The target is a PsbP C-terminal domain-containing protein from Winogradskyella flava: MNKLRTVLATIVLLIIVSCGESETQKTFSNDNYSIDYPGSWDFDDSGKFNTKFLIYSNAEILDGFRENINLTVQNLPVNTTLKQFEEATNQQLSQIPKSKIIKSNIIKRNGKDVFEIVWQGYVTNNDLKFKQHCYLEDNKAHIVTFTAKQDTYEKYEEKASEILNSFTLK

The starting binder is an antibody Fv: VH: QVQLQQSGGGSVKPGGSLKLSCSASGFTFKKAFFSWVRQTPEKRLEWVASMFMGSILFYPDTVKGRFTISRDTVKNIVYLQMSSLRSEDTAMYYCVRDDKGLDYWGQGTTVTVSS VL: DVLLTQTPLSLPVSLGEQASISCRSSQSLLDSNYPMNIEWYLQKPGQSPKLLIYKTSKRASGVPDRFSGSGSGTDFTLKISRVEAEDLGIYYCFQEGQTTATFGGGTKLEIK

Here is the predicted structure of the unmutated complex.
């Protein structure tokens, strides 16, 4: 009786310790921006897809998709307002197959206005869902994008939002 | 050491099909990105397929609908399924790992499409 | 589609000289709002291409510091400060955008 209870408690403690391992955060920073991400996620700044960086989740073996956060930088016409950018974005998204805008608003971050959009559609042969934060400054848009499959988006949304919210334009 | 060992090339008539194989070792296969690049007899390099994040697939218009990149994560093999082959598909086909650039290239597999 | 135009098509040099190879991109409407990142590859006779430069100016592992990449906008350059015999072959520039990936037509570096 006592041996079985001790073994069961030991197994539970070992499982809890294994499941409770904390992740070390990492920071990427340069002269223009910074972002924090989980150390178990992969970081790539080699310029794939004309991105400034790509941060990949630990892909689940079964679905084979790696949820990601990326940064792109887009040049804007002089004096483009955040409202004009929002309107142009909504127009572009309306042309994507199966597109649906879930959320579109301007939020405050550190005293700055940021365009936040959550949308989904059929992109690159996948049903994907996106959360984006768009920072307009110096005639450029810094667009931080979380990309996931529609059926896994909610699983990663909290962690991805922490990563997006850590982005700092210097 | 990274290794990309290719097989499956050969000669076919126009309209034919081939499946190229690329056996990978020396790195974490499931996390890797892959591309296929071909080199024409005129020595031009042409990108023909990419697989990113396990399920994001890209093709140029010249092969879209005819070529399919895929993988087997148990065997660590990347494939290029080619169908409806044309004479202009004649080339040396390279399997390529796509990390910081196209950093490891297989040895190449020749595909010849002729009557 | 983004086109990459390399000049010159053939570049004869003497060993120990500097060499400079140009890659100019076209501006397609699909890619005009995203700055391009250029990669450079060397293919020696009888070999597969090998990566030299990624992200316009970063040397790949094991690439000598006599190789340097630079450029912005649509104009990009690969420089070799002192050409060695092992540098001979065909050089290709490459870009990977969101919709297309394209190689330049190549520049053959050869001995005078």
């Amino acid at each position: 009786m006592n041996k079985l209870r001790t073994v069961l408690a030991t197994i539970v403690l070992l499982i809890i310790v294994s499941c409770g391992e904390s992740e070390t955060q990492k920071t990427f920073s340069n002269d223009n921006y910074s972002i924090d991400y989980p150390g178990s996620w992969d970081f790539d700044d080699s310029g794939k897809f004309n991105t400034k960086f790509l941060i990949y989740s630990n892909a689940e073996i079964l679905d084979g998709f790696r949820e990601n956060i990326n940064l792109t930088v887009q040049n804007l016409p002089v004096n483009t307002t955040l409202k004009q950018f929002e309107e142009a974005t909504n127009q572009q998204l309306s042309q994507i197959p199966k597109s649906k805008i879930i959320k579109s608003n301007i939020i405050k971050r550190n005293g700055k206005d940021v365009f936040e959009i959550v949308w989904q559609g059929y992109v690159t042969n996948n049903d994907l869902k996106f959360k984006q934060h768009c920072y307009l400054e110096d005639n450029k848009a810094h667009i931080v994008t979380f990309t996931a499959k529609q059926d896994t988006y909610e699983k990663y949304e909290e962690k991805a939002s922490e990563i997006l919210n850590s982005f700092t334009l210097k | 050491q990274v290794q990309l060992q290719q097989s499956g090339g050969g000669s076919v008539k126009p309209g034919g099909s081939l499946k190229l194989s690329c056996s990978a070792s020396g790195f974490t296969f499931k996390k890797a990105f892959f591309s296929w690049v071909r080199q024409t007899p005129e020595k031009r390099l042409e990108w023909v397929a990419s697989m990113f994040m396990g399920s994001i697939l890209f093709y140029p218009d010249t092969v879209k609908g005819r070529f399919t990149i895929s993988r087997d994560t148990v065997k660590n093999i990347v494939y290029l399924q080619m169908s409806s082959l044309r004479s202009e598909d004649t080339a040396m086909y390279y399997c390529v790992r796509d990390d910081k650039g196209l950093d490891y290239w297989g040895q190449g597999t020749t595909v010849t499409v002729s009557s | 589609d983004v086109l990459l135009t390399q000049t010159p098509l053939s570049l004869p040099v003497s060993l120990g000289e500097q060499a400079s190879i140009s890659c100019r991109s076209s501006q397609s409407l699909l890619d005009s709002n995203y700055p391009m990142n250029i990669e450079w590859y060397l293919q020696k006779p009888g070999q597969s291409p090998k990566l030299l430069i990624y992200k316009t100016s970063k040397r790949a592992s094991g690439v000598p510091d006599r190789f340097s990449g630079s450029g912005s906008g649509t104009d990009f350059t690969l420089k070799i400060s002192r050409v060695e015999a092992e540098d001979l072959g065909i050089y290709y520039c490459f870009q990977e955008g969101q919709t297309t990936a394209t190689f330049g037509g190549g520049t053959k570096l050869e001995i005078k």

The site combines target strand residues such as Asp42, Lys52 and Tyr56 with loops around Ser46 to Phe49, Gly64 to Arg66, and Thr124. Binder residues are marked VH or VL and numbered sequentially along each chain; all others belong to the target. Every structure is predicted, and the binding outcomes are computed from those structures rather than measured.

Does VL p.Gln98Trp sacrifice predicted binding strength? No, strength is roughly preserved. In CDR-L3, glutamine only grazes target Phe49, whereas tryptophan packs against it. The added aromatic contact brings no clear gain, so glutamine stays.

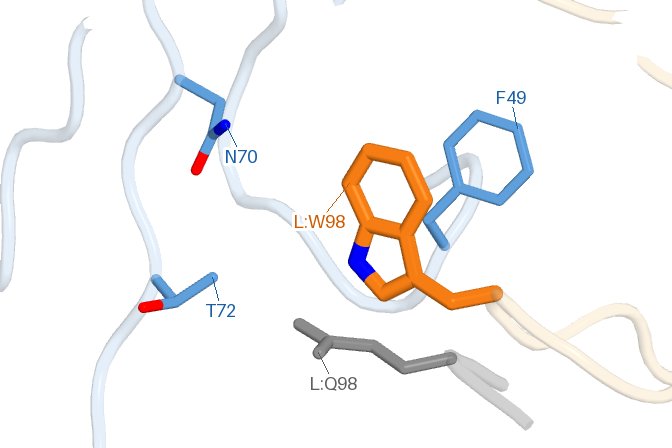
VL p.Gln98Trp near target Phe49, with the old side chain gray, the new one orange and target residues blue. In every panel, a dashed line is a polar contact in that particular model; the text goes by what most predictions agree on, which may be fewer bonds.

What happens to predicted affinity when VH p.Gly101His and VL p.Tyr34Glu are introduced? It rises. In CDR-H3, histidine packs against target Ser46, which glycine hardly reached. In CDR-L1, tyrosine's contact with Thr72 gives way to a salt bridge between glutamate and Lys52. Either filling space or pairing charges could explain the gain, and both substitutions are carried forward.

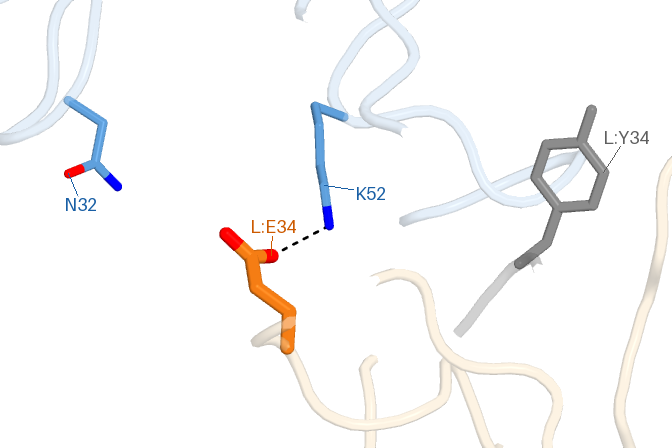
VL p.Tyr34Glu near target Lys52, with the old binder overlaid on the new pose.

How does VH p.Phe33His affect modelled binding? Unfavourably: binding suffers. The CDR-H1 phenylalanine rests against target Tyr56, and the smaller, more polar histidine almost loses that contact. A larger nonpolar ring seems a better partner for the tyrosine, and phenylalanine stays.

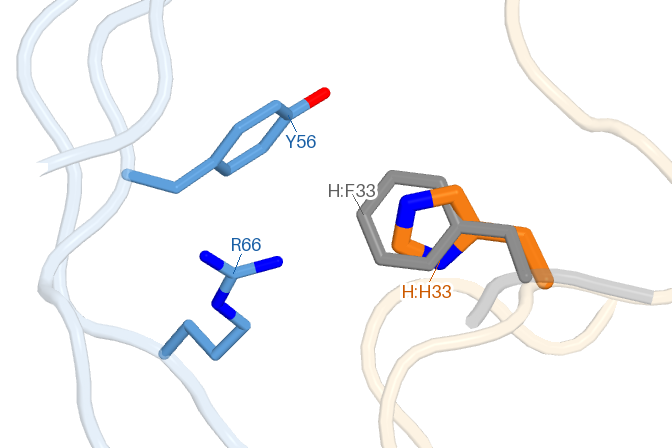
VH p.Phe33His near target Tyr56 and Arg66.

Does VH p.Phe58Leu cost any predicted strength? No, strength improves, and this variant becomes the best design so far. Both side chains pack against target Thr124 from CDR-H2, so that contact needs no aromatic ring. Elsewhere, VH Lys31 loses a hydrogen bond to Asn58. The contacts do not explain the gain.

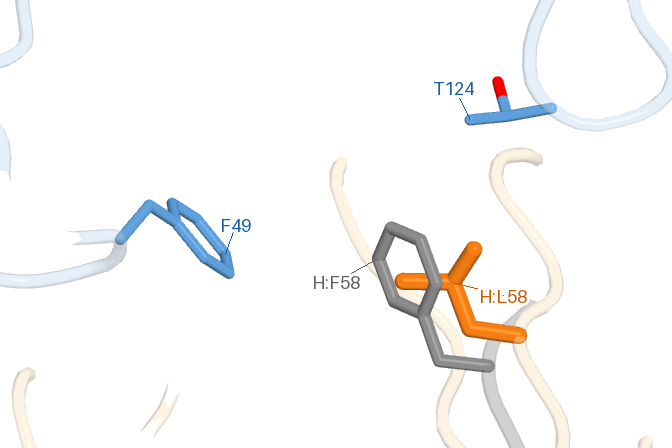
VH p.Phe58Leu near target Phe49 and Thr124.

What happens to computed affinity with VH p.Lys31Gln and VL p.Asp31His? It falls, and neither is kept. In CDR-H1, glutamine retains a backbone hydrogen bond to target Arg66 and packs on Glu60, but gives up lysine's salt bridge with Asp42. That may outweigh the relief of removing a positive charge beside Arg66. In CDR-L1, histidine loses aspartate's faint contacts with Val73 and Asn75.

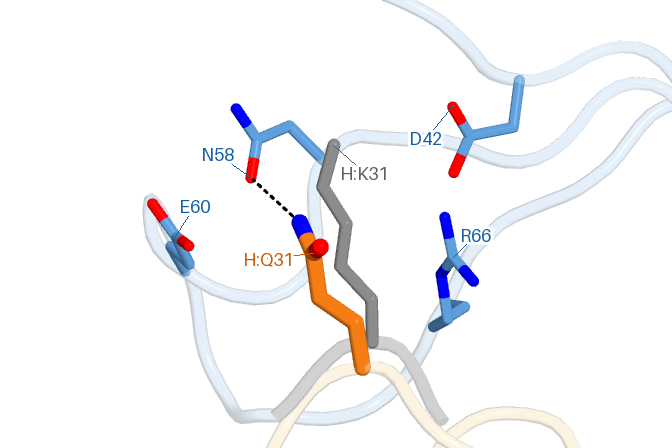
VH p.Lys31Gln near target Asp42, Glu60 and Arg66.

What is the effect of VH p.Ile56Thr and VL p.Gln98Ser on predicted binding? Binding suffers badly, so both are dropped. The CDR-H2 isoleucine packs against target Phe65 and Thr124, while the smaller, polar threonine merely brushes Thr124 and Asn126. Serine, like glutamine, only skims Phe49. VH Met53 also loses its backbone hydrogen bond with Arg66 and its packing on Asn68, suggesting a loosened CDR-H2.

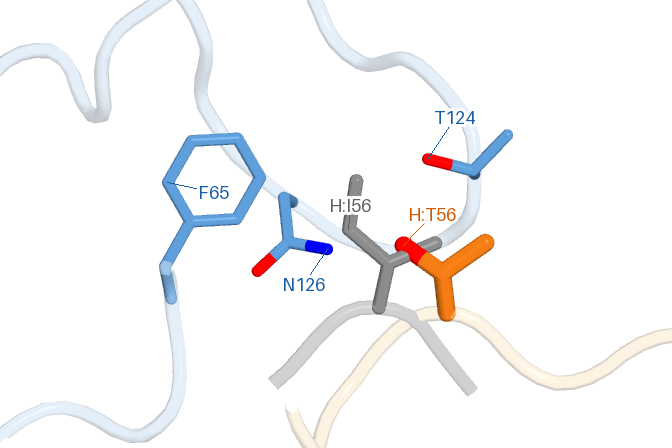
VH p.Ile56Thr near target Phe65, Thr124 and Asn126.

Do VH p.Gly54Val and VL p.Asp31Thr sacrifice modelled strength? Yes, a great deal, and neither is retained. Valine packs against target Asp63 and Gly64, where glycine made little contact, while threonine finds no steady partner. Next to the valine, VH Met53 again loses its hold on Arg66's backbone and Asn68. Glycine may permit a CDR-H2 shape that a branched side chain resists.

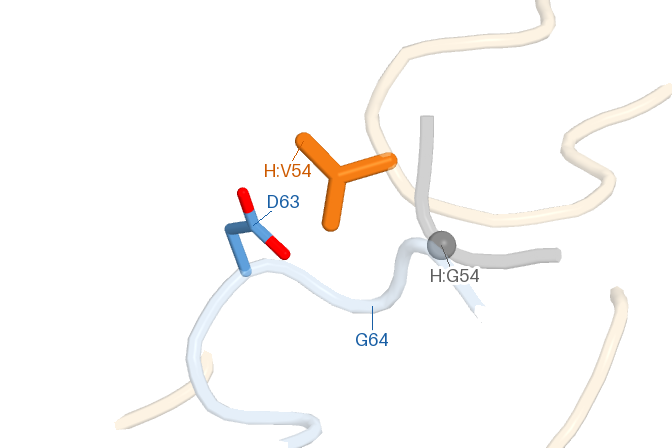
VH p.Gly54Val near target Asp63 and Gly64.

Where does predicted affinity go with VH p.Met53Phe? It holds about steady, so methionine stays. Phenylalanine preserves the packing on target Tyr56, Arg66 and Asn68 and the backbone bond with Arg66, and adds Phe49 and Phe65. This position appears to accept either large hydrophobic residue.

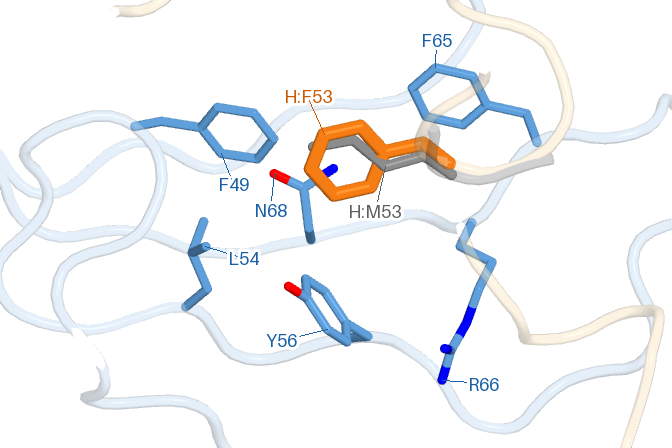
VH p.Met53Phe among target Phe49, Tyr56, Phe65, Arg66 and Asn68.

How do VH p.Phe33Tyr and VL p.Gln98Ser affect computed binding? Very unfavourably, and both are discarded. Tyrosine hydrogen-bonds to target Tyr56 in place of phenylalanine's packing, and serine remains marginal at Phe49. VH Met53 loses the same Arg66 and Asn68 contacts. As with histidine, added polarity may suit VH position 33 poorly, but the serine has now appeared in two poor variants and could share the blame.

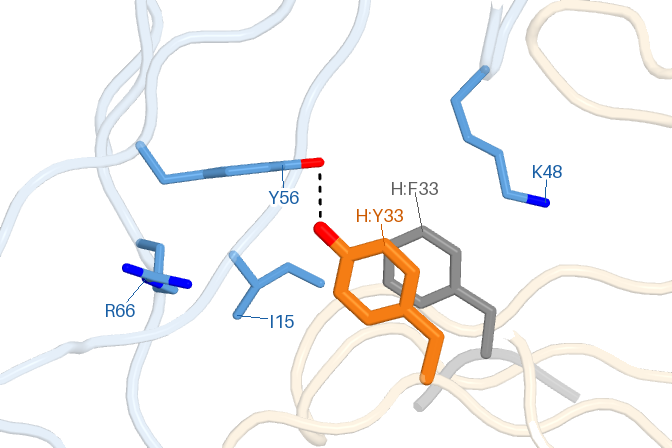
VH p.Phe33Tyr near target Lys48, Tyr56 and Arg66.

Do VH p.Gly54Ser and VL p.Tyr54Phe give up predicted strength? Yes, strength drops sharply, and neither is kept. Serine gains a backbone hydrogen bond with target Gly64, but VH Met53 loses its Arg66 bond and Asn68 packing, and VH Ile56 leaves Thr124. In the VL framework, phenylalanine loses tyrosine's slight contact with Ser46. Even a small side chain at VH position 54 may unsettle the loop.

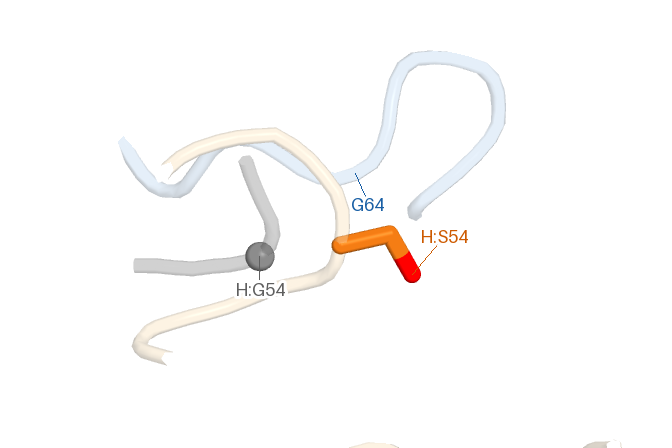
VH p.Gly54Ser beside target Gly64.

What happens to expected affinity with VH p.Ile56Met and VL p.Asn37Thr? It falls steeply, so both are set aside. Methionine keeps target Thr124 but, like threonine before it, misses Phe65. In CDR-L1, asparagine packs on Gly47 and hydrogen-bonds to its backbone, whereas the shorter threonine makes no steady contact. Either loss could matter.

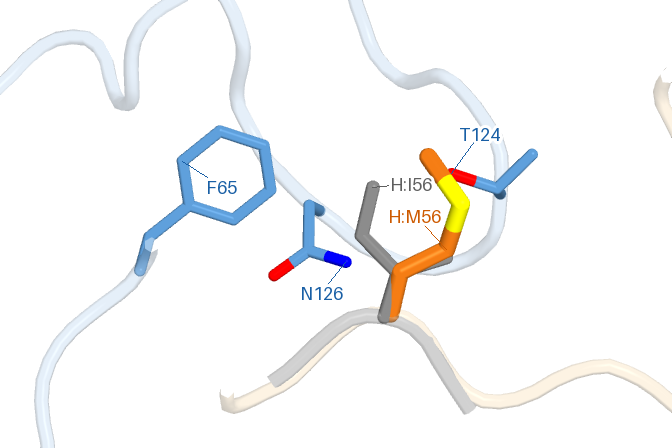
VH p.Ile56Met near target Phe65, Thr124 and Asn126.

What do VH p.Ser55Glu and VH p.Leu58Ile do to modelled binding? Binding improves, and this variant is now the best design so far. In CDR-H2, glutamate keeps serine's backbone hydrogen bond to target Asn126, packs against Gly64 and Phe65, and forms a salt bridge with Lys149. Isoleucine loses leucine's contact with Thr124. Glutamate's reach and charge are the likelier explanation, though neither substitution is tested alone.

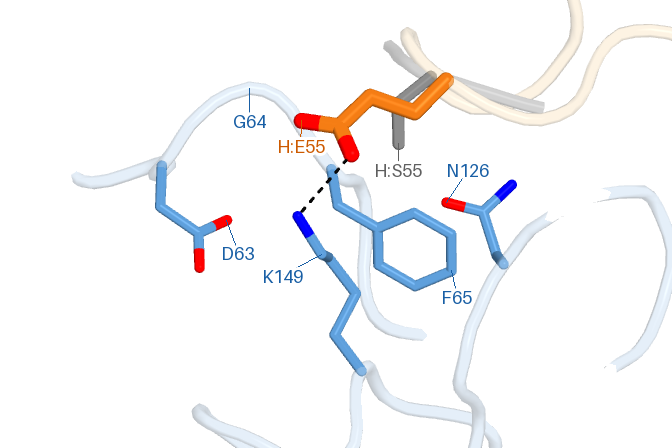
VH p.Ser55Glu near target Gly64, Phe65, Asn126 and Lys149.

Does VL p.Asp31Gln sacrifice computed strength? No, it is about the same, and aspartate stays. Aspartate now has no steady contact, and the longer glutamine only brushes target Thr72, Gln74 and Asn75. The position seems peripheral.

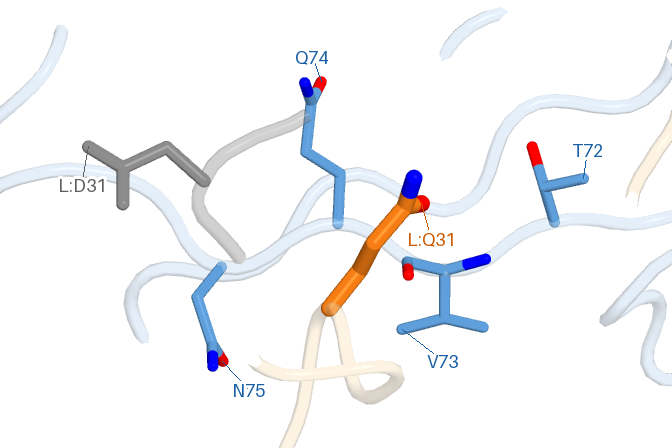
VL p.Asp31Gln near target Thr72, Gln74 and Asn75, with the old binder overlaid on the new pose.

What happens to predicted affinity with VH p.Gly54Asn and VL p.Gly97Lys? It falls sharply, and neither is kept. Asparagine packs on target Gly64 and hydrogen-bonds to its backbone, while lysine in CDR-L3, like glycine, hardly engages the target. The pose shifts, VH Met53 loses its Arg66 backbone bond, and VH Glu55 stops packing on Gly64 and Lys149. All the replacements of VH Gly54 accompany loss of that Arg66 bond, although each comes with a second substitution.

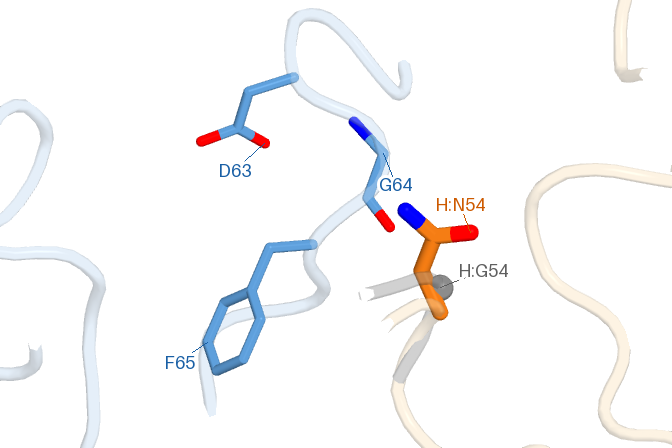
VH p.Gly54Asn near target Asp63, Gly64 and Phe65.

The best design overall carries VH p.Ser55Glu, VH p.Phe58Ile, VH p.Gly101His and VL p.Tyr34Glu. It is predicted to bind far better than the start, with moderate confidence in the modelled interface.

Its sequence is: VH: QVQLQQSGGGSVKPGGSLKLSCSASGFTFKKAFFSWVRQTPEKRLEWVASMFMGEILIYPDTVKGRFTISRDTVKNIVYLQMSSLRSEDTAMYYCVRDDKHLDYWGQGTTVTVSS VL: DVLLTQTPLSLPVSLGEQASISCRSSQSLLDSNEPMNIEWYLQKPGQSPKLLIYKTSKRASGVPDRFSGSGSGTDFTLKISRVEAEDLGIYYCFQEGQTTATFGGGTKLEIK

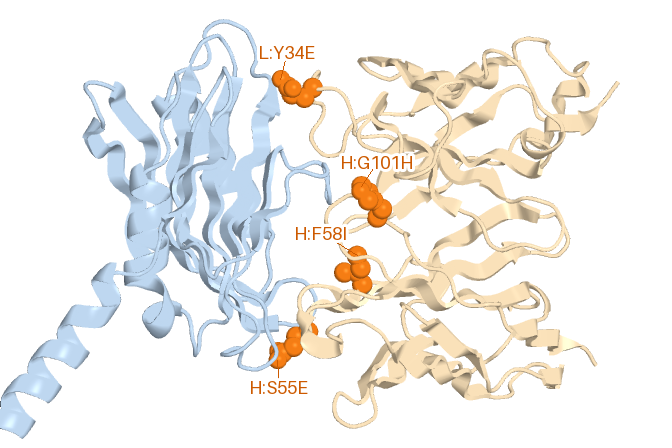
The final complex, with the target pale blue, the binder pale orange and side chains that differ from the start shown as orange spheres.

For this target, the predictions favor a hydrophobic core: VH Phe33 against Tyr56, VH Phe52 against Phe49, methionine or phenylalanine at VH 53 with its backbone bonded to Arg66, and VH Ile56 spanning Phe65 and Thr124. An aliphatic residue suffices at VH 58.

Around that core, they favor complementary charges. VH Glu55 meets Lys149, VL Glu34 meets Lys52 and Lys140, VH Asp98 and VL Glu96 meet Lys48, and VH Lys31 meets Asp42. VL Asn37 supplies a hydrogen bond to the backbone of Gly47.

The predictions argue against polar rings at VH 33 and, less directly because the substitutions come in pairs, against replacing VH Lys31, VH Gly54, VH Ile56 or VL Asn37, or putting serine at VL 98. Above all, they disfavor a new contact that comes at the cost of the backbone bond between VH Met53 and target Arg66.